Q: The target is a 4Fe-4S ferredoxin: MSEENEEEDLTRRRLLKLAERQKIKLPRGKVIIIKDRCKGCGFCIEFCPQGVLVQSEEFNALGYHPPKLVEEPPFKVCINCSFCTSICPEFAIFSIPLEEEEEKEYG

The starting minibinder is: DEEIERILHILLRKAKRKKSARDRYEGLREATMEVIRLLRRRGKMSDRKLMRRVMRILIEEFIKAIEDIIEEQL

The two are predicted to dock like this:
């Protein structure tokens, strides 16, 4: 374990605090979930880089628990990384770009 | 498996050479899609160990790319 790793952690925390104060804008995404296509594999939840997808408590028509989006602005938000889009074997979830005007309404 | 990881690193290197933080981010999106397509074509989507290893690398690179976008705007 090097001192560089500890300094990187502290720098990262400081960077996020500065970004919050200066209202830095991130790439944003809008998540679309077609619940009845989901077969509950959990890939999108496990591999979301932002950690904003969780298992819902509802059952879809096939008897599975689809994912749901849980965001904590300003930084724990969908960034349109395309992980869920690419990895879902059923194409039950994907992201599209979020327009700046939609950002205000979407949250 | 070794070929997939080799291709992953080639694609990541290409994405990381782009000049702006936003361009590097978009390059990572493209690399992710290509790697996942490769895993699917090779029938490797059910190989949980390989999937976790590949996806962990991609996730770490995305976190760094987001930090670069923030840093560029400071």

A: All structures and outcomes here are computed predictions, untested by experiment.

Q: With that design as the template, the first mutant carries Ile36Arg and Arg40Phe. Ile36 rests against target Ser86 and Ile87, and Arg40 hydrogen-bonds to the Ser86 backbone. What happens?

A: Predicted affinity decreases, so the template stays. The mutant cannot be placed reliably on the target, leaving no contacts to explain the result.

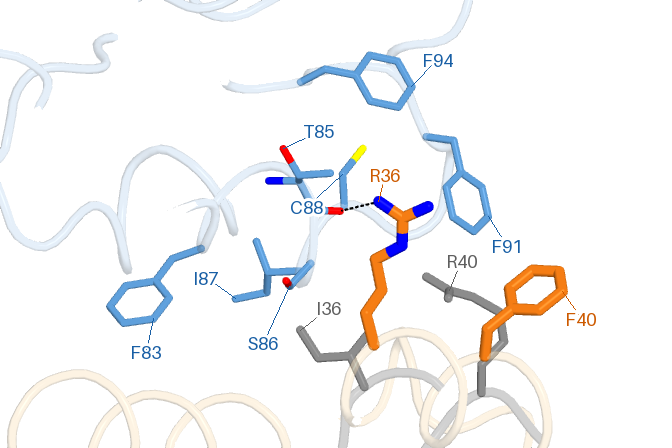
Ile36Arg and Arg40Phe near target Ser86 and Ile87, with old side chains gray, new ones orange and target residues blue. These views use one predicted model apiece and draw its polar contacts as dashes; some don't hold up in repeat predictions, and the text doesn't count them.

Q: What about Phe62Met with Ile63Arg, in helix 3? Phe62 touches target Cys81 and Phe83, while Ile63 has no steady partner.

A: Predicted affinity increases greatly, and this mutant becomes the template. Met62 keeps both contacts and adds target Pro49 and Ile79, while Arg63 hydrogen-bonds to the Pro49 backbone. A flexible chain may fit this nonpolar patch better than a ring, but either swap could supply the gain.

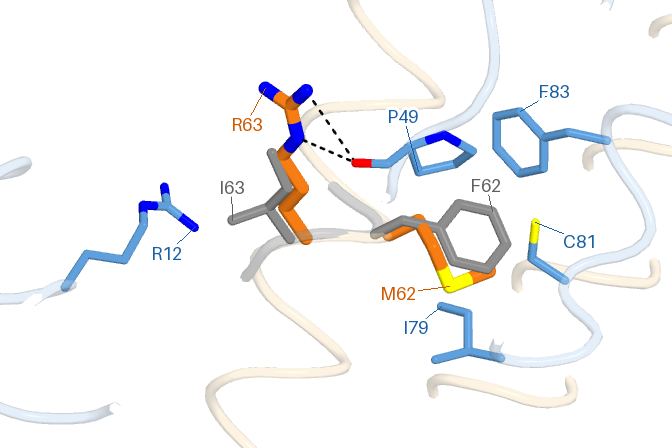
Phe62Met and Ile63Arg with target Pro49, Ile79, Cys81 and Phe83.

Q: And Tyr25Arg with Ile36Ala? Tyr25 lies against target Pro27 and bonds to the backbone of Ile79 and Asn80; Ile36 meets target Ser86 and Ile87.

A: Predicted affinity is about the same, and neither swap is kept. Arg25 retains the backbone bonds without the proline contact, and Ala36 touches only the serine. Another hydrogen-bond donor can apparently stand in for tyrosine.

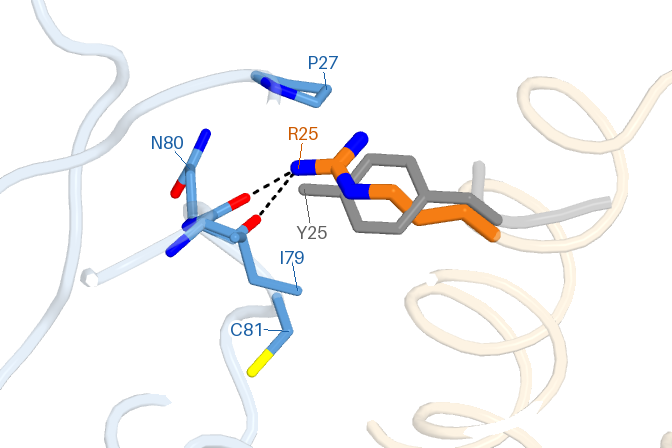
Tyr25Arg beside target Pro27, Ile79 and Asn80.

Q: How do Arg52Lys and Leu74Phe fare? Arg52 forms a salt bridge with target Glu46 and touches Phe47; the binder's terminal Leu74 contacts target Leu18.

A: There is little change in predicted affinity, so the template stands. Lys52 preserves the charge and both contacts, which probably explains its tolerance. Phe74 finds a different nonpolar partner, target Ile24.

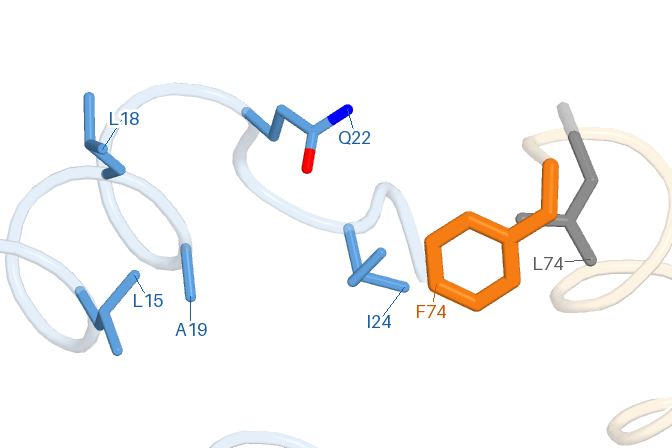
Leu74Phe near target Leu18 and Ile24.

Q: Met51 touches target Ile87, and Glu60 has no lasting target contact. What do Met51Asp and Glu60Asp do?

A: They leave predicted affinity roughly level and are not adopted. Neither aspartate engages the target steadily, suggesting that the methionine's contact is dispensable.

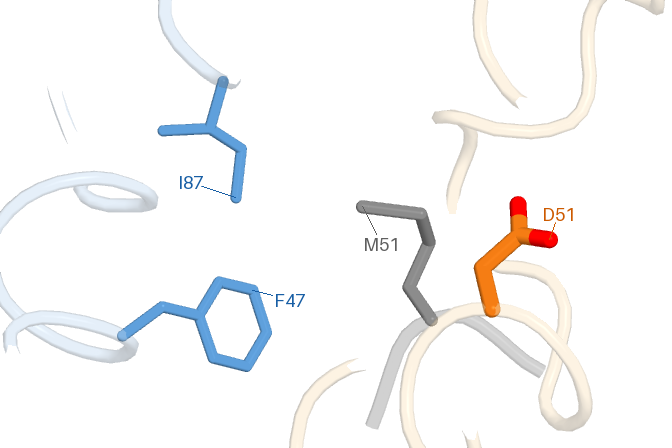
Met51Asp with target Phe47 and Ile87.

Q: What of Arg29Tyr with Arg63Phe? On the target, Arg29 touches Cys81 and hydrogen-bonds to Ser82 and the Asn80 backbone, while Arg63 bonds to the Pro49 backbone.

A: Predicted affinity decreases sharply. Tyr29 merely leans on Ser82, and Phe63 sits against target Arg12 and Pro49. Packing seems a poor substitute for the arginines' hydrogen bonds, though the two losses cannot be separated.

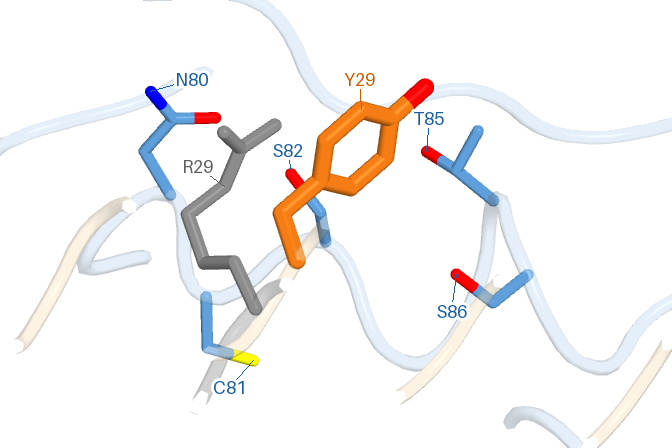
Arg29Tyr beside target Asn80, Cys81 and Ser82.

Q: Suppose that same bonded arginine changes through Arg29Leu, alongside Met45Glu? Met45, in a binder loop, contacts target Ile87.

A: Again there is a large decrease in predicted affinity. Leu29 still touches target Cys81, but its side chain cannot hydrogen-bond, and Glu45 has no steady partner. Suspicion of position 29 grows, although losing the methionine may also matter.

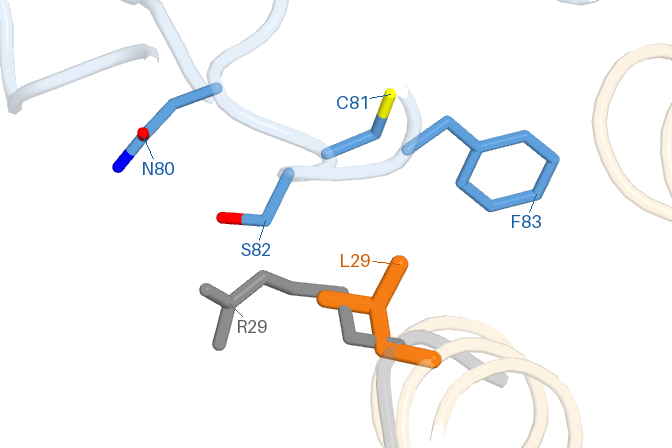
Arg29Leu with target Asn80, Cys81 and Ser82.

Q: What follows from Ile66Ala and Ile69Leu? Both isoleucines touch target Pro27, and Ile66 also meets target Ile79.

A: This pair decreases predicted affinity. Ala66 only grazes target Leu26, Gln50 and Ile79, whereas Leu69 contacts target Leu26 and Pro27. Alanine may be too short to fill the space, but the leucine could contribute too.

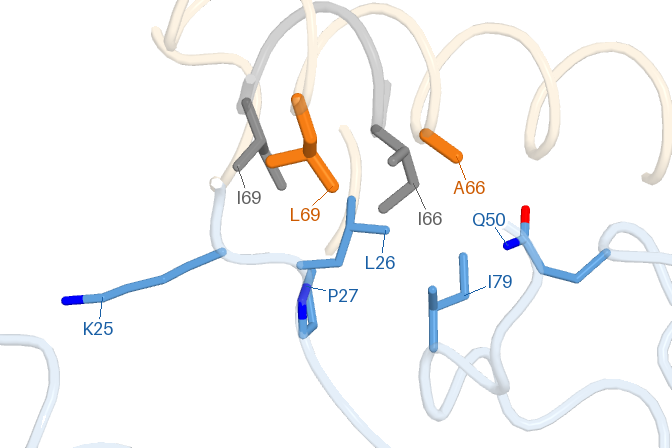
Ile66Ala and Ile69Leu near target Leu26, Pro27 and Ile79.

Q: And Ile36Ala with Ile59Val? Ile36 touches target Ser86 and Ile87, and Ile59 sits among target Phe47, Pro49 and Phe83.

A: Predicted affinity increases, and both swaps enter the template. Val59 keeps the same partners, and Ala36 keeps only Ser86. Binder Arg40 gains a bond to the target's Cys88 backbone and contact with Phe91, while binder Tyr25 reaches target Cys81. Smaller side chains may let the helices settle better. Ile36Ala brings no gain alongside Tyr25Arg, but neither present swap is tested alone.

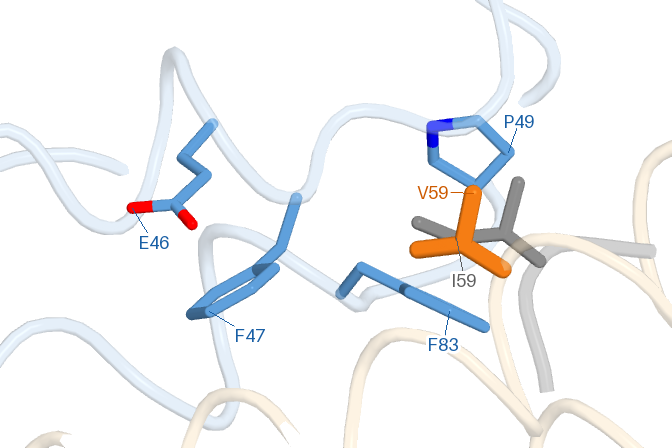
Ile59Val among target Phe47, Pro49 and Phe83.

Q: On this template, Arg29 still bonds to target Asn80 and Ser82, and Ile66 touches target Ile79. How about Arg29Trp with Ile66Ser?

A: Predicted affinity decreases steeply. No dependable bound arrangement emerges, so contacts cannot say why, but the result matches the other mutants lacking Arg29.

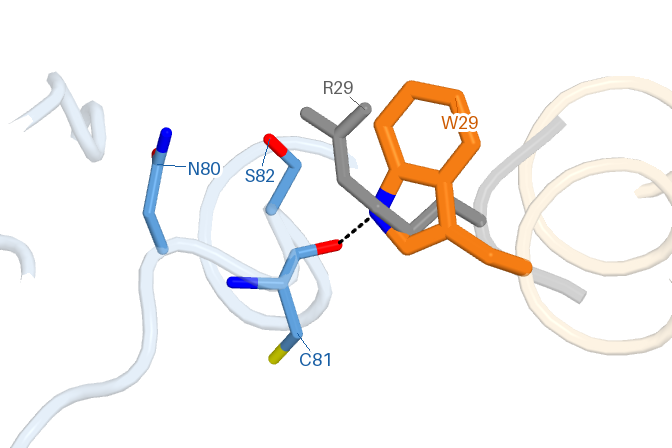
Arg29Trp near target Asn80, Cys81 and Ser82.

Q: What do Arg48Gln and Gln73Asp give? Arg48 contacts target Phe43 and bonds to the Cys41 backbone. Gln73 lies along target Ile24 and Lys25, bonding to the latter's backbone.

A: They give a large decrease in predicted affinity. Gln48 just brushes Phe43, and Asp73 scarcely reaches target Gln22. Both backbone bonds vanish, so the shorter side chains probably loosen both ends of the interface.

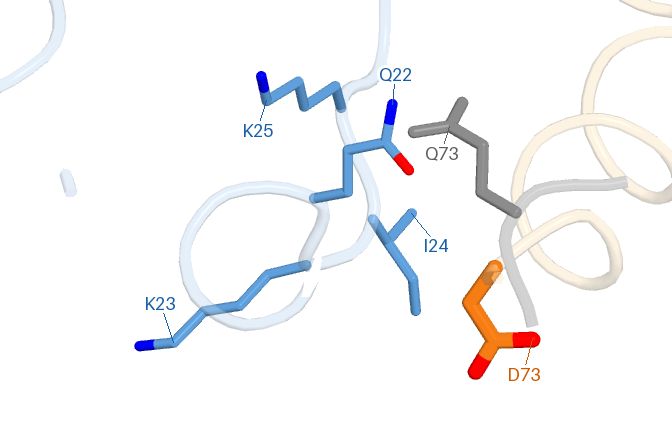
Gln73Asp beside target Gln22, Ile24 and Lys25.

Q: Lys64 has no regular target partner, and Ile69 rests on target Pro27. What happens with Lys64Arg and Ile69Met?

A: Predicted affinity barely moves, and the template is retained. Arg64 is likewise unengaged, while Met69 keeps Pro27 and adds target Leu26. The extra contact brings no evident benefit.

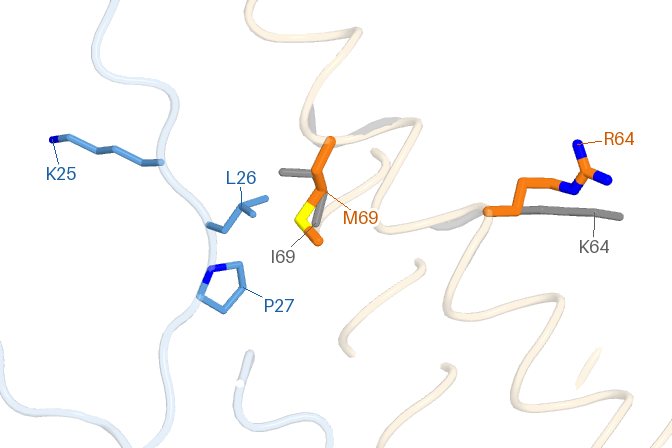
Ile69Met and Lys64Arg, with target Leu26 and Pro27.

Q: And Arg22Met with Ile66Val? Arg22 touches target Pro27, and Ile66 touches target Ile79.

A: With predicted affinity essentially unchanged, neither is carried forward. Met22 keeps the proline contact, suggesting that charge is unnecessary there. Val66 only skims target Leu26, Gln50 and Ile79, so looser packing at 66 is not always costly.

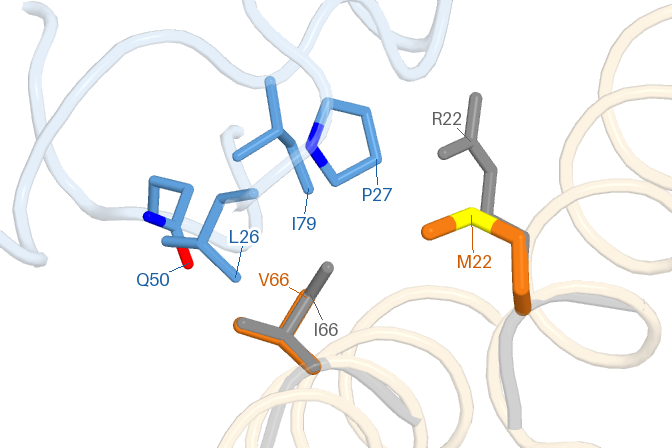
Ile66Val and Arg22Met near target Leu26, Pro27 and Ile79.

Q: What about Leu28Val and Leu39Val in helix 2? Leu28 hardly reaches target Phe83, and Leu39 has no steady target contact.

A: Predicted affinity decreases. Neither valine holds the target, yet contacts elsewhere disappear, including the bond from binder Arg48 to target Cys41. The effect may be indirect: valine favors helices less than leucine and could alter the binder's own packing.

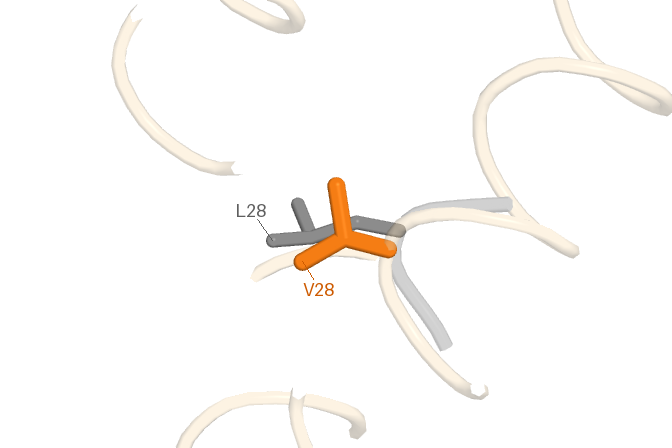
Leu28Val, with no target residue close enough to be drawn.

Q: Arg56 forms a salt bridge with target Glu46, and Ile69 meets target Pro27. How do Arg56Lys and Ile69Leu compare?

A: The mutant shows a decrease in predicted affinity. Lys56 loses the bridge and only brushes target Phe47, while Leu69 keeps Pro27. Lysine's shorter reach is a plausible cause, but both mutants containing Ile69Leu fare worse, so that swap may share the blame.

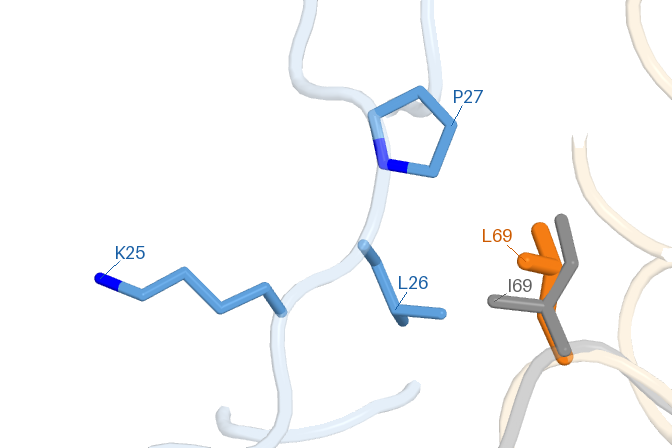
Ile69Leu beside target Lys25, Leu26 and Pro27.

Q: What comes of Met45Phe with Arg48Trp? Met45 touches target Ile87, and Arg48 engages target Phe43 and the Cys41 backbone.

A: Here predicted affinity decreases. Phe45 reaches target Ile87 and Pro89, and Trp48 stays against Phe43 without the backbone bond. Aromatic bulk apparently fails to make up for that bond.

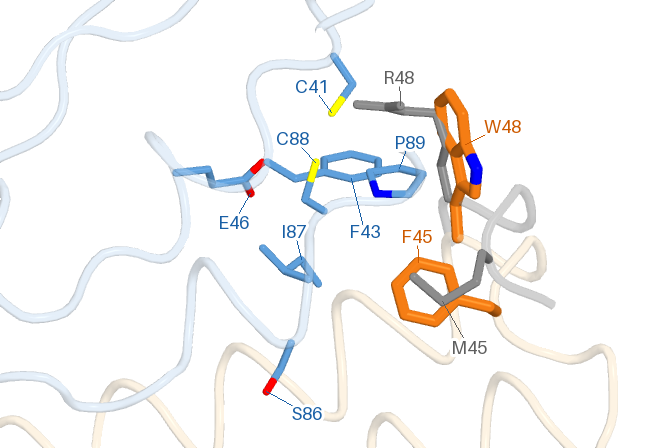
Met45Phe and Arg48Trp with target Cys41, Phe43, Ile87 and Pro89.

Q: And Leu58Gln with Met62Tyr? Leu58 rests on target Phe83, and Met62 nestles among target Pro49, Ile79, Cys81 and Phe83.

A: Predicted affinity decreases greatly. Gln58 still meets Phe83, and Tyr62 bonds to the Cys81 backbone but loses Ile79. Binder Arg63 gives up its backbone bond and sits near the like-charged target Arg12. Polar groups and a rigid ring probably suit this greasy patch poorly.

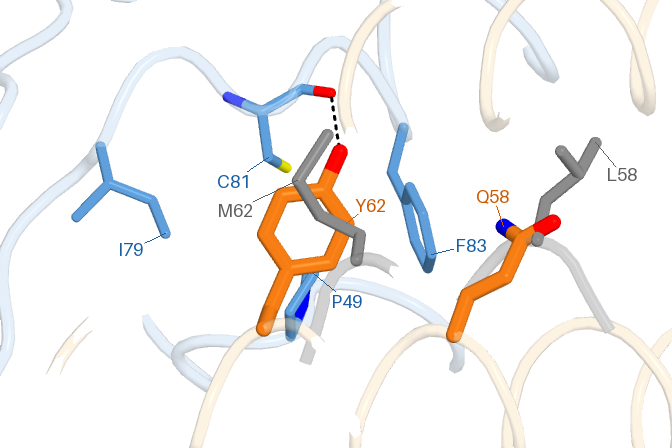
Met62Tyr and Leu58Gln among target Pro49, Ile79, Cys81 and Phe83.

Q: Which design comes out best?

A: The template carrying Ile36Ala, Ile59Val, Phe62Met and Ile63Arg, whose predicted affinity is far above the start's and whose interface is confidently modelled: DEEIERILHILLRKAKRKKSARDRYEGLREATMEVARLLRRRGKMSDRKLMRRVMRILVEEMRKAIEDIIEEQL

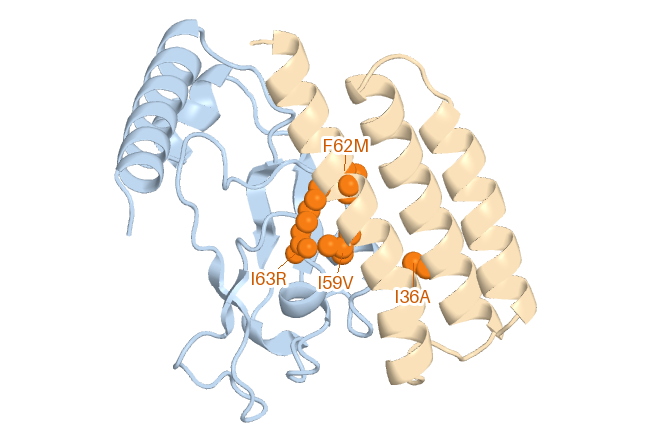
The final complex, with the target pale blue, the binder pale orange and side chains that differ from the start as orange spheres.

Q: What does this target want from a binder?

A: The predictions favor a nonpolar center, with binder Met55, Leu58, Val59 and Met62 covering the patch formed by target Phe47, Pro49, Ile79 and Phe83. Flexible methionine at 62 and small residues at 36 and 59 appear to fit well.

Around that center, they favor long hydrogen-bond donors that reach the backbone of the target's loops and helix ends: binder Tyr25, Arg29, Arg40, Arg48, Arg63 and Gln73. The case is strongest for Arg29, since every mutant lacking it fares far worse. Positive side chains at binder positions 52 and 56 pair with target Glu46, with lysine keeping the bridge only at 52.

Because the swaps come in pairs, individual roles remain inferences. Still, the predictions argue against trading those donors for hydrophobic or shorter residues, putting polar groups at 58 and 62, shrinking 66 below valine, or replacing the leucines at 28 and 39 with valine just because they make little contact with the target.